# Side-chain swaps in an antibody Fv against a Roseobacteraceae thermonuclease family protein

The binder covers a surface of helices and loops on its target, a thermonuclease family protein from Roseobacteraceae. VH lies mainly over a charged region of arginines and a glutamate, while VL covers a more hydrophobic patch. All structures and binding outcomes here, however plausible, are computed rather than measured.

Target: MVDGDTLWLGRIKVRLNGIDAPERGQPRFAAATRALRDVTRGQVVTRRLNGEKSYDRYIGSCFVGSVDVAAFVIASGNALDCARYSGGRYRSLETQEARRYITQAPYC

Starting design: VH: QVQLVQSGAEVKKPGSSVKVSCKASGYSITESRYHWVRQAPGQGLEWIGYIDPEIGSTEYNQNFKDKATITADESTNTAYMELSSLRSEDTAFYFCARGRFSLKYWGQGTTVTVSS VL: DIQLTQSPSSLSASVGDRVTMSCKSSQSLFKEELNIIYLAWYQQKPGKAPKLLIYWGSILQSGVPSRFSGSGSGTDFTLTISSLQPEDIATYYCHQSYDGFTFGGGTKLEIK

The two are predicted to dock like this:
Amino acid sequence: MVDGDTLWLGRIKVRLNGIDAPERGQPRFAAATRALRDVTRGQVVTRRLNGEKSYDRYIGSCFVGSVDVAAFVIASGNALDCARYSGGRYRSLETQEARRYITQAPYC
Amino acid sequence: QVQLVQSGAEVKKPGSSVKVSCKASGYSITESRYHWVRQAPGQGLEWIGYIDPEIGSTEYNQNFKDKATITADESTNTAYMELSSLRSEDTAFYFCARGRFSLKYWGQGTTVTVSS
Amino acid sequence: DIQLTQSPSSLSASVGDRVTMSCKSSQSLFKEELNIIYLAWYQQKPGKAPKLLIYWGSILQSGVPSRFSGSGSGTDFTLTISSLQPEDIATYYCHQSYDGFTFGGGTKLEIK
Repeated sequence: MVDGDTLWLGRIKVRLNGIDAPERGQPRFAAATRALRDVTRGQVVTRRLNGEKSYDRYIGSCFVGSVDVAAFVIASGNALDCARYSGGRYRSLETQEARRYITQAPYC
Repeated sequence: QVQLVQSGAEVKKPGSSVKVSCKASGYSITESRYHWVRQAPGQGLEWIGYIDPEIGSTEYNQNFKDKATITADESTNTAYMELSSLRSEDTAFYFCARGRFSLKYWGQGTTVTVSS
Repeated sequence: DIQLTQSPSSLSASVGDRVTMSCKSSQSLFKEELNIIYLAWYQQKPGKAPKLLIYWGSILQSGVPSRFSGSGSGTDFTLTISSLQPEDIATYYCHQSYDGFTFGGGTKLEIK
């Protein structure tokens, strides 16, 4: 587990597309990292990579069962929708807590 | 490893109040929500409410709005539930639990007995 | 408020039996945007705190034996134990977290 929007799946690192989780040093970084760990720990995680790579990360979506883990992290109050890359897909899942405490990245 | 340790059993008179504590270890209480659940003798589980300690927000079961007050103290990593105007039907086992939507970690429970 | 009705209230079965129990919700627990069913199942043994078995209707909590499974949709849910073991003596509760939080009345499971 890396942080609230990036995780290890076997030998690859996956950046969850369309989610804006707190960076190290920002409020809720530990909570977001733990939310992603908690939803994936001990579960089969399936991936759908979109063919893009950012530095050492593949870009895509991850699922536990049929549940998009990015959607769950956002709905848990630990990240924001990143509309530039999601098209607004997760916006309705944002919580008041997340909007209050998380500063959205400028590229979103 | 997350552990939730609750305060000891309480015996109270009708009309008084009680404050039960739930000390978390392993993680800061600001990383999740903390719930309180009641179980009267021989009865099922009844959700009381929760607190999100990072922002101080609470939600209560309608039946407990005027009975329970849930608080948290980040500096001691402890959640609290205070029950007011105690009546004999408040005699029960009280649990704290950690989780946002499903309750993965539970305290050992605290017996509150209300008798005259 | 969302009500959960569990049936039967008590159940007796033999070791090795397939056991099923039901939970019915007064309204749908499915949040389409997340593709999540906000229903969980808990096991409670006498004198102990409840233990989470299943969440999201069907996802087995880590460390829970694979003989436990959850199924259902919308409003009707089933917990199944494929081969009952002696240590499964407990009361089982369903729990919704769609709107507020509600437990069902429980199903007490005994072994013959």

Numbering is sequential along each chain and follows no antibody scheme. Binder residues carry the label VH or VL. Each trial modifies the incumbent, the best design so far, and is compared with it.

## 1. VH R100N

In CDR-H3, VH R100 forms a salt bridge with target E97 and a hydrogen bond to the backbone of target S76, and lies near target R28. Predicted outcome of the swap: gain of affinity.

Asparagine only grazes target S76 and N78, and VH R33 also loses its salt bridge to target E97. Relief of repulsion from target R28 may outweigh these losses. The swap is carried forward.

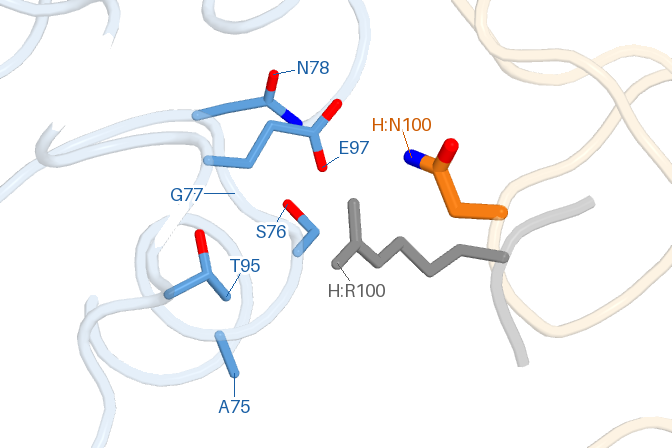
VH R100N near target S76, N78 and E97, with the old side chain gray, the new one orange and target residues blue. These views use one predicted model apiece and draw its polar contacts as dashes; the discussion ignores those that don't recur across predictions.

## 2. VH K104R and VL L34K

VH K104 in CDR-H3 has no lasting target contact, while VL L34 in CDR-L1 rests on target A71, A75 and L93. This pair is flagged as probably far looser than the incumbent and is dropped.

No reliable pose emerges. A lysine on that hydrophobic patch could be costly, but neither swap is tested alone.

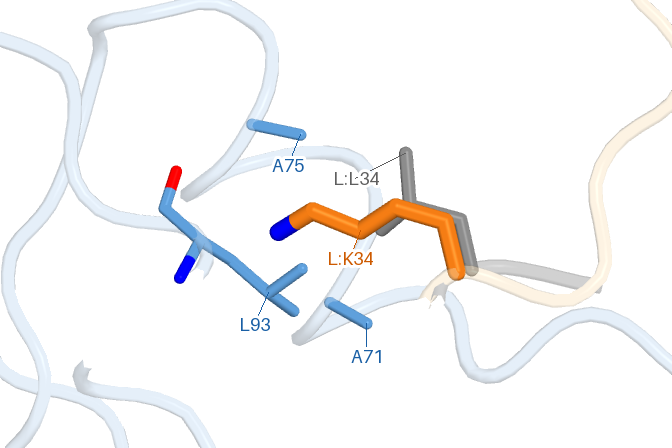
VL L34K, laid onto the earlier design's pose, beside target A71, A75 and L93.

## 3. VH E31T

VH E31 in CDR-H1 touches target A30 and pairs with the charge of target R34. Here is what threonine does to this binder: it lowers predicted affinity.

The variant cannot be placed with confidence, but a short, neutral side chain would forfeit the salt bridge, which may explain the loss. Glutamate stays.

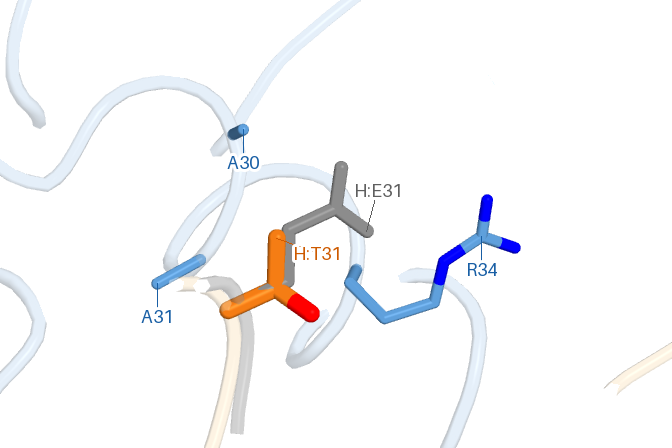
VH E31T beside target A30, A31 and R34.

## 4. VH I55Y

VH I55 in CDR-H2 lies against target E97 and Y101. One would expect the tyrosine variant to bind more tightly than the incumbent.

Tyrosine keeps both contacts, reaches target R28 and hydrogen-bonds to the backbone of target G77. Nearby, VH E54 gains a hydrogen bond to target Y101, although CDR-L1 gives up some contact. A larger ring with a polar tip seems to suit this partly polar site. The swap is carried forward.

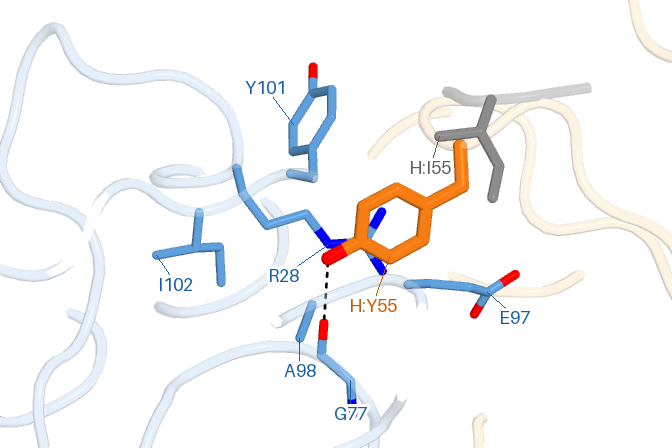
VH I55Y among target R28, G77, E97 and Y101.

## 5. VL K31Y

VL K31 in CDR-L1 leans on target L93. Annotation for the binder: tyrosine here is predicted to make it bind far worse.

Without a dependable pose, the cause is unclear, though a rigid ring may not fit where flexible lysine does. The incumbent stands.

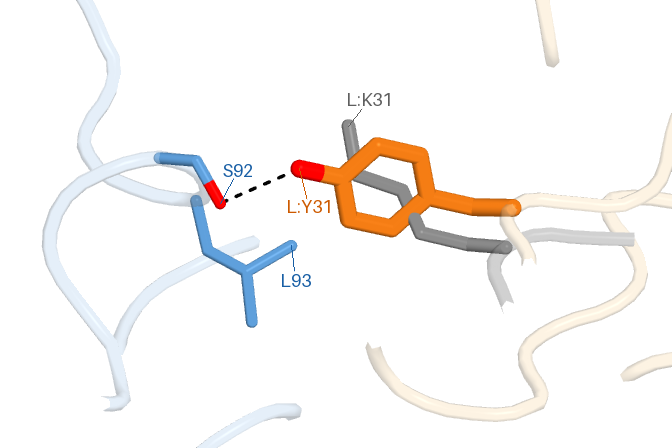
VL K31Y beside target S92 and L93.

## 6. VH Y55T

VH Y55 contacts target R28, E97 and Y101 and hydrogen-bonds to the backbone of target G77. Predicted outcome for threonine: a large loss of affinity.

The binding geometry is uncertain. Threonine also has a hydroxyl, but is probably too short to reproduce either the hydrogen bond or the packing. Tyrosine stays.

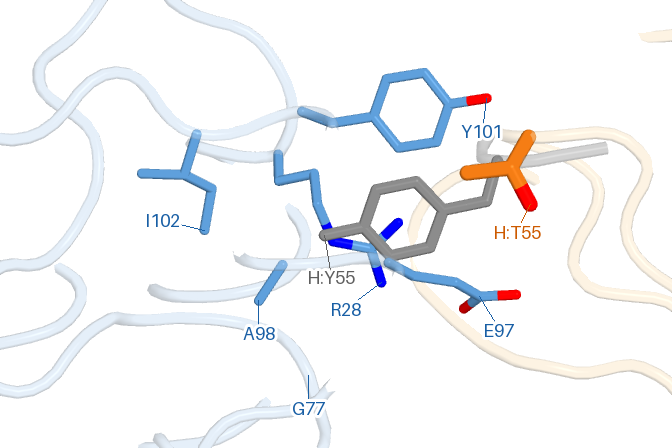
VH Y55T among target R28, G77, E97 and Y101.

## 7. VL Y38R

VL Y38 in CDR-L1 only brushes target A75 and L93. Arginine is flagged as probably much looser than the incumbent and is discarded.

No pose is trustworthy, and such light contacts do not explain the result. The ring may support neighbouring loops, or a charge may be unwelcome beside this nonpolar patch.

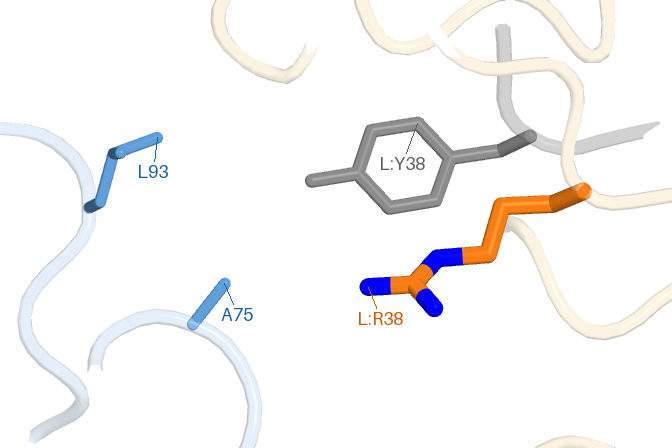
VL Y38R near target A75 and L93.

## 8. VH S57G

VH S57 in CDR-H2 hydrogen-bonds to target E97. Here is what glycine does: it sharply lowers computed affinity.

The new contacts cannot be assigned reliably. Glycine removes the hydroxyl and can loosen a loop, and either effect could matter. Serine stays.

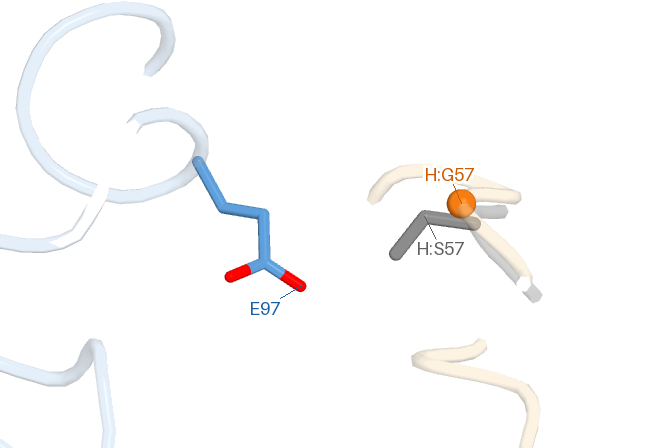
VH S57G beside target E97.

## 9. VH S57Y

The same serine, partner to target E97, now becomes tyrosine. One would expect this variant to bind far more weakly than the incumbent.

Again there is no convincing pose. Together with the glycine result, this suggests that the position needs a hydroxyl on a small side chain. The incumbent stands.

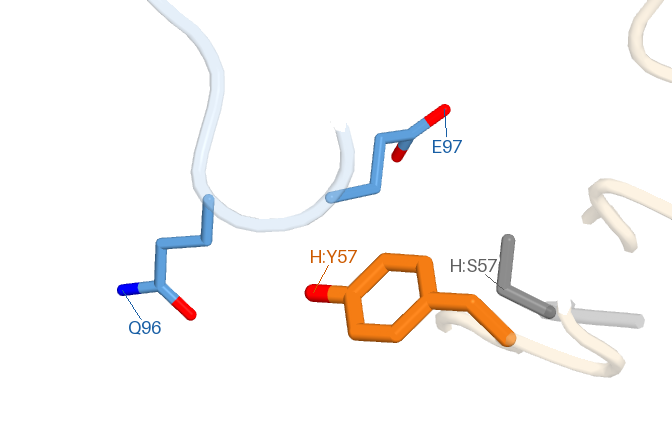
VH S57Y beside target Q96 and E97.

## 10. VH N100Y and VL L34V

In the incumbent, VH N100 touches target S76, and VL L34 touches target A71, Y90 and L93. Annotation for the binder: together, these swaps are predicted to make it bind far better.

VH Y100 sits against target F72 and S76 and hydrogen-bonds to target R28 and N78. VL V34 retains target A71 and L93, while VL N35 gains hydrogen bonds to target S66. Tyrosine plausibly fills the site without the original arginine's repulsion, and the smaller valine may let its loop settle. Their contributions cannot be separated, and both are carried forward.

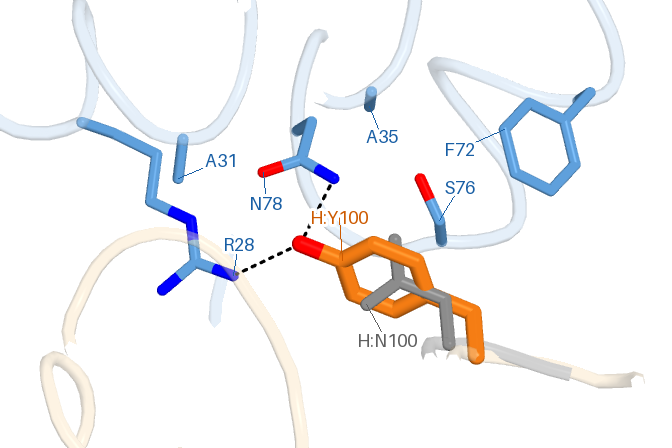
VH N100Y among target R28, F72, S76 and N78.

## 11. VH T30W and VH E54W

VH T30 in CDR-H1 skims target A31. VH E54 in CDR-H2 forms a salt bridge with target R28 and hydrogen bonds to its backbone and to target Y101. Predicted outcome for the pair: essentially no change in affinity.

VH W30 remains marginal, while VH W54 lies against target P27, R28 and Y101. Broader packing may offset the lost polar bonds. Neither swap is kept.

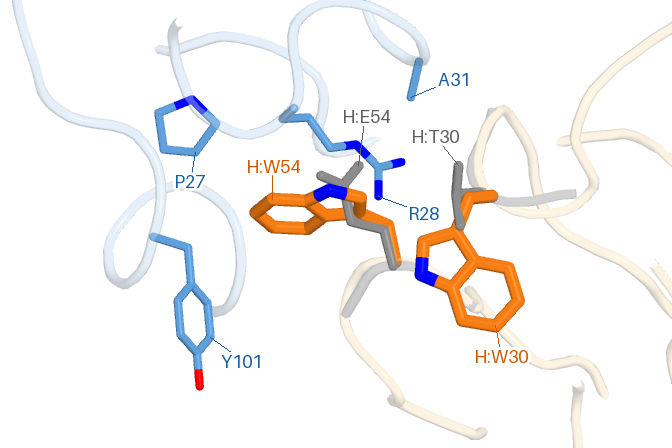
VH T30W and VH E54W near target P27, R28, A31 and Y101.

## 12. VL I36V and VL Y55F

VL I36 in CDR-L1 touches target V67, and the framework residue VL Y55 hydrogen-bonds to target Q43. This pair is flagged as probably indistinguishable from the incumbent.

Valine still reaches target V67, and phenylalanine rests against target Q43. These conservative swaps appear to preserve enough packing, but neither is adopted.

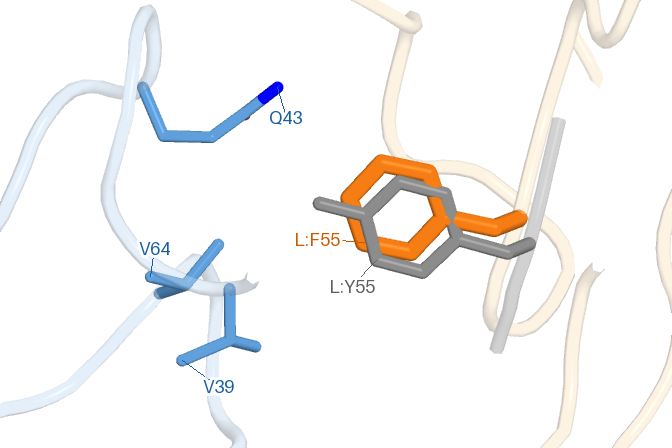
VL Y55F near target V39, Q43 and V64.

## 13. VH E54N

VH E54, which engages target R28 and Y101, now changes alone. Here is what asparagine does: it leaves predicted affinity about the same.

It hydrogen-bonds to target R28 and the backbone of target P27, while VH R33 gains a bond to the backbone of target S76. Neutral polar contacts can apparently replace this salt bridge. The incumbent keeps glutamate.

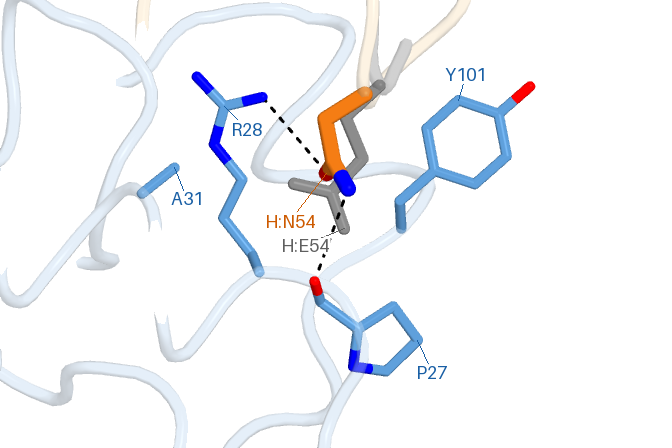
VH E54N near target P27, R28 and Y101.

## 14. VH D52W and VH E54D

Both CDR-H2 acids form salt bridges with target R28. VH D52 also lies near the like charge of target E97, and VH E54 contacts target Y101. One would expect the double variant to bind more weakly than the incumbent.

VH W52 meets target G77 but has no salt bridge. VH D54 keeps only its salt bridge, and VH Y100 loses its hydrogen bond to target R28. Although VH E31 and VH Y55 gain bonds to that arginine, the rearranged network seems less favorable. Neither swap can be blamed alone, and both are dropped.

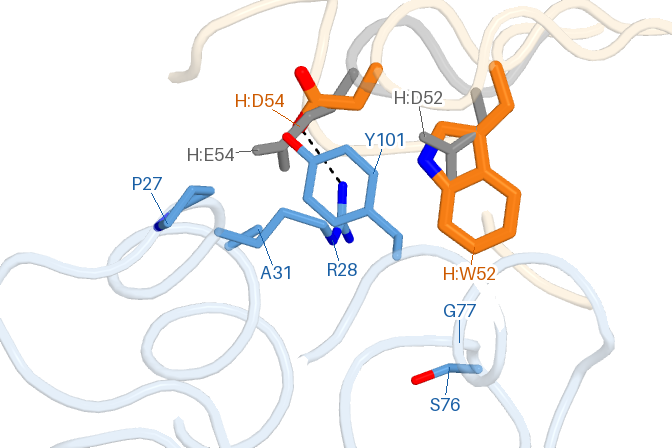
VH D52W and VH E54D near target R28, G77 and Y101.

## 15. VL I59L

VL I59 in CDR-L2 rests on target V64. Annotation for the binder: with leucine, it is expected to bind much as before.

Leucine contacts target Q43 instead, and VH Y100 loses its packing against target F72. The similar size and chemistry of the two side chains may explain the tolerance. Isoleucine stays.

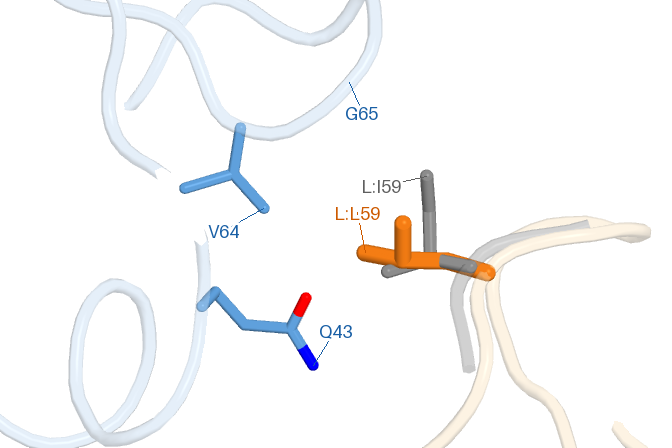
VL I59L near target Q43, V64 and G65.

## The resulting design and what the predictions favor

The best design overall comes from trial 10. It differs from the start by VH I55Y, VH R100Y and VL L34V, and is predicted to bind far better, with a confidently modelled interface.

Final design: VH: QVQLVQSGAEVKKPGSSVKVSCKASGYSITESRYHWVRQAPGQGLEWIGYIDPEYGSTEYNQNFKDKATITADESTNTAYMELSSLRSEDTAFYFCARGYFSLKYWGQGTTVTVSS VL: DIQLTQSPSSLSASVGDRVTMSCKSSQSLFKEEVNIIYLAWYQQKPGKAPKLLIYWGSILQSGVPSRFSGSGSGTDFTLTISSLQPEDIATYYCHQSYDGFTFGGGTKLEIK

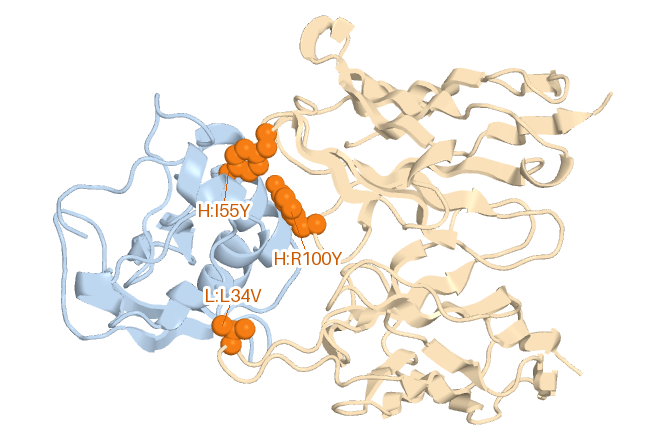
The final complex, with the target pale blue, the binder pale orange and side chains that differ from the start as orange spheres.

Around target R28, the predictions favor tyrosines at VH 55 and VH 100, which combine packing with hydrogen bonds. They also favor an acid at VH 31 facing target R34, and serine at VH 57 facing target E97. VH D52 is probably worth keeping, whereas VH 54 tolerates neutral side chains that still contact target R28.

Across the hydrophobic patch, the favored design places VL V34 on target A71 and L93 and an aliphatic residue at VL 36 on target V67. Aromatic VH F101 and VL W56 both meet target F72, though neither is varied.

The predictions argue against arginine at VH 100, a short side chain at VH 55, glycine or a bulky ring at VH 57, and tyrosine at VL 31. Added positive charge near target A75 and L93 also looks unfavorable, at VL 38 and possibly at VL 34.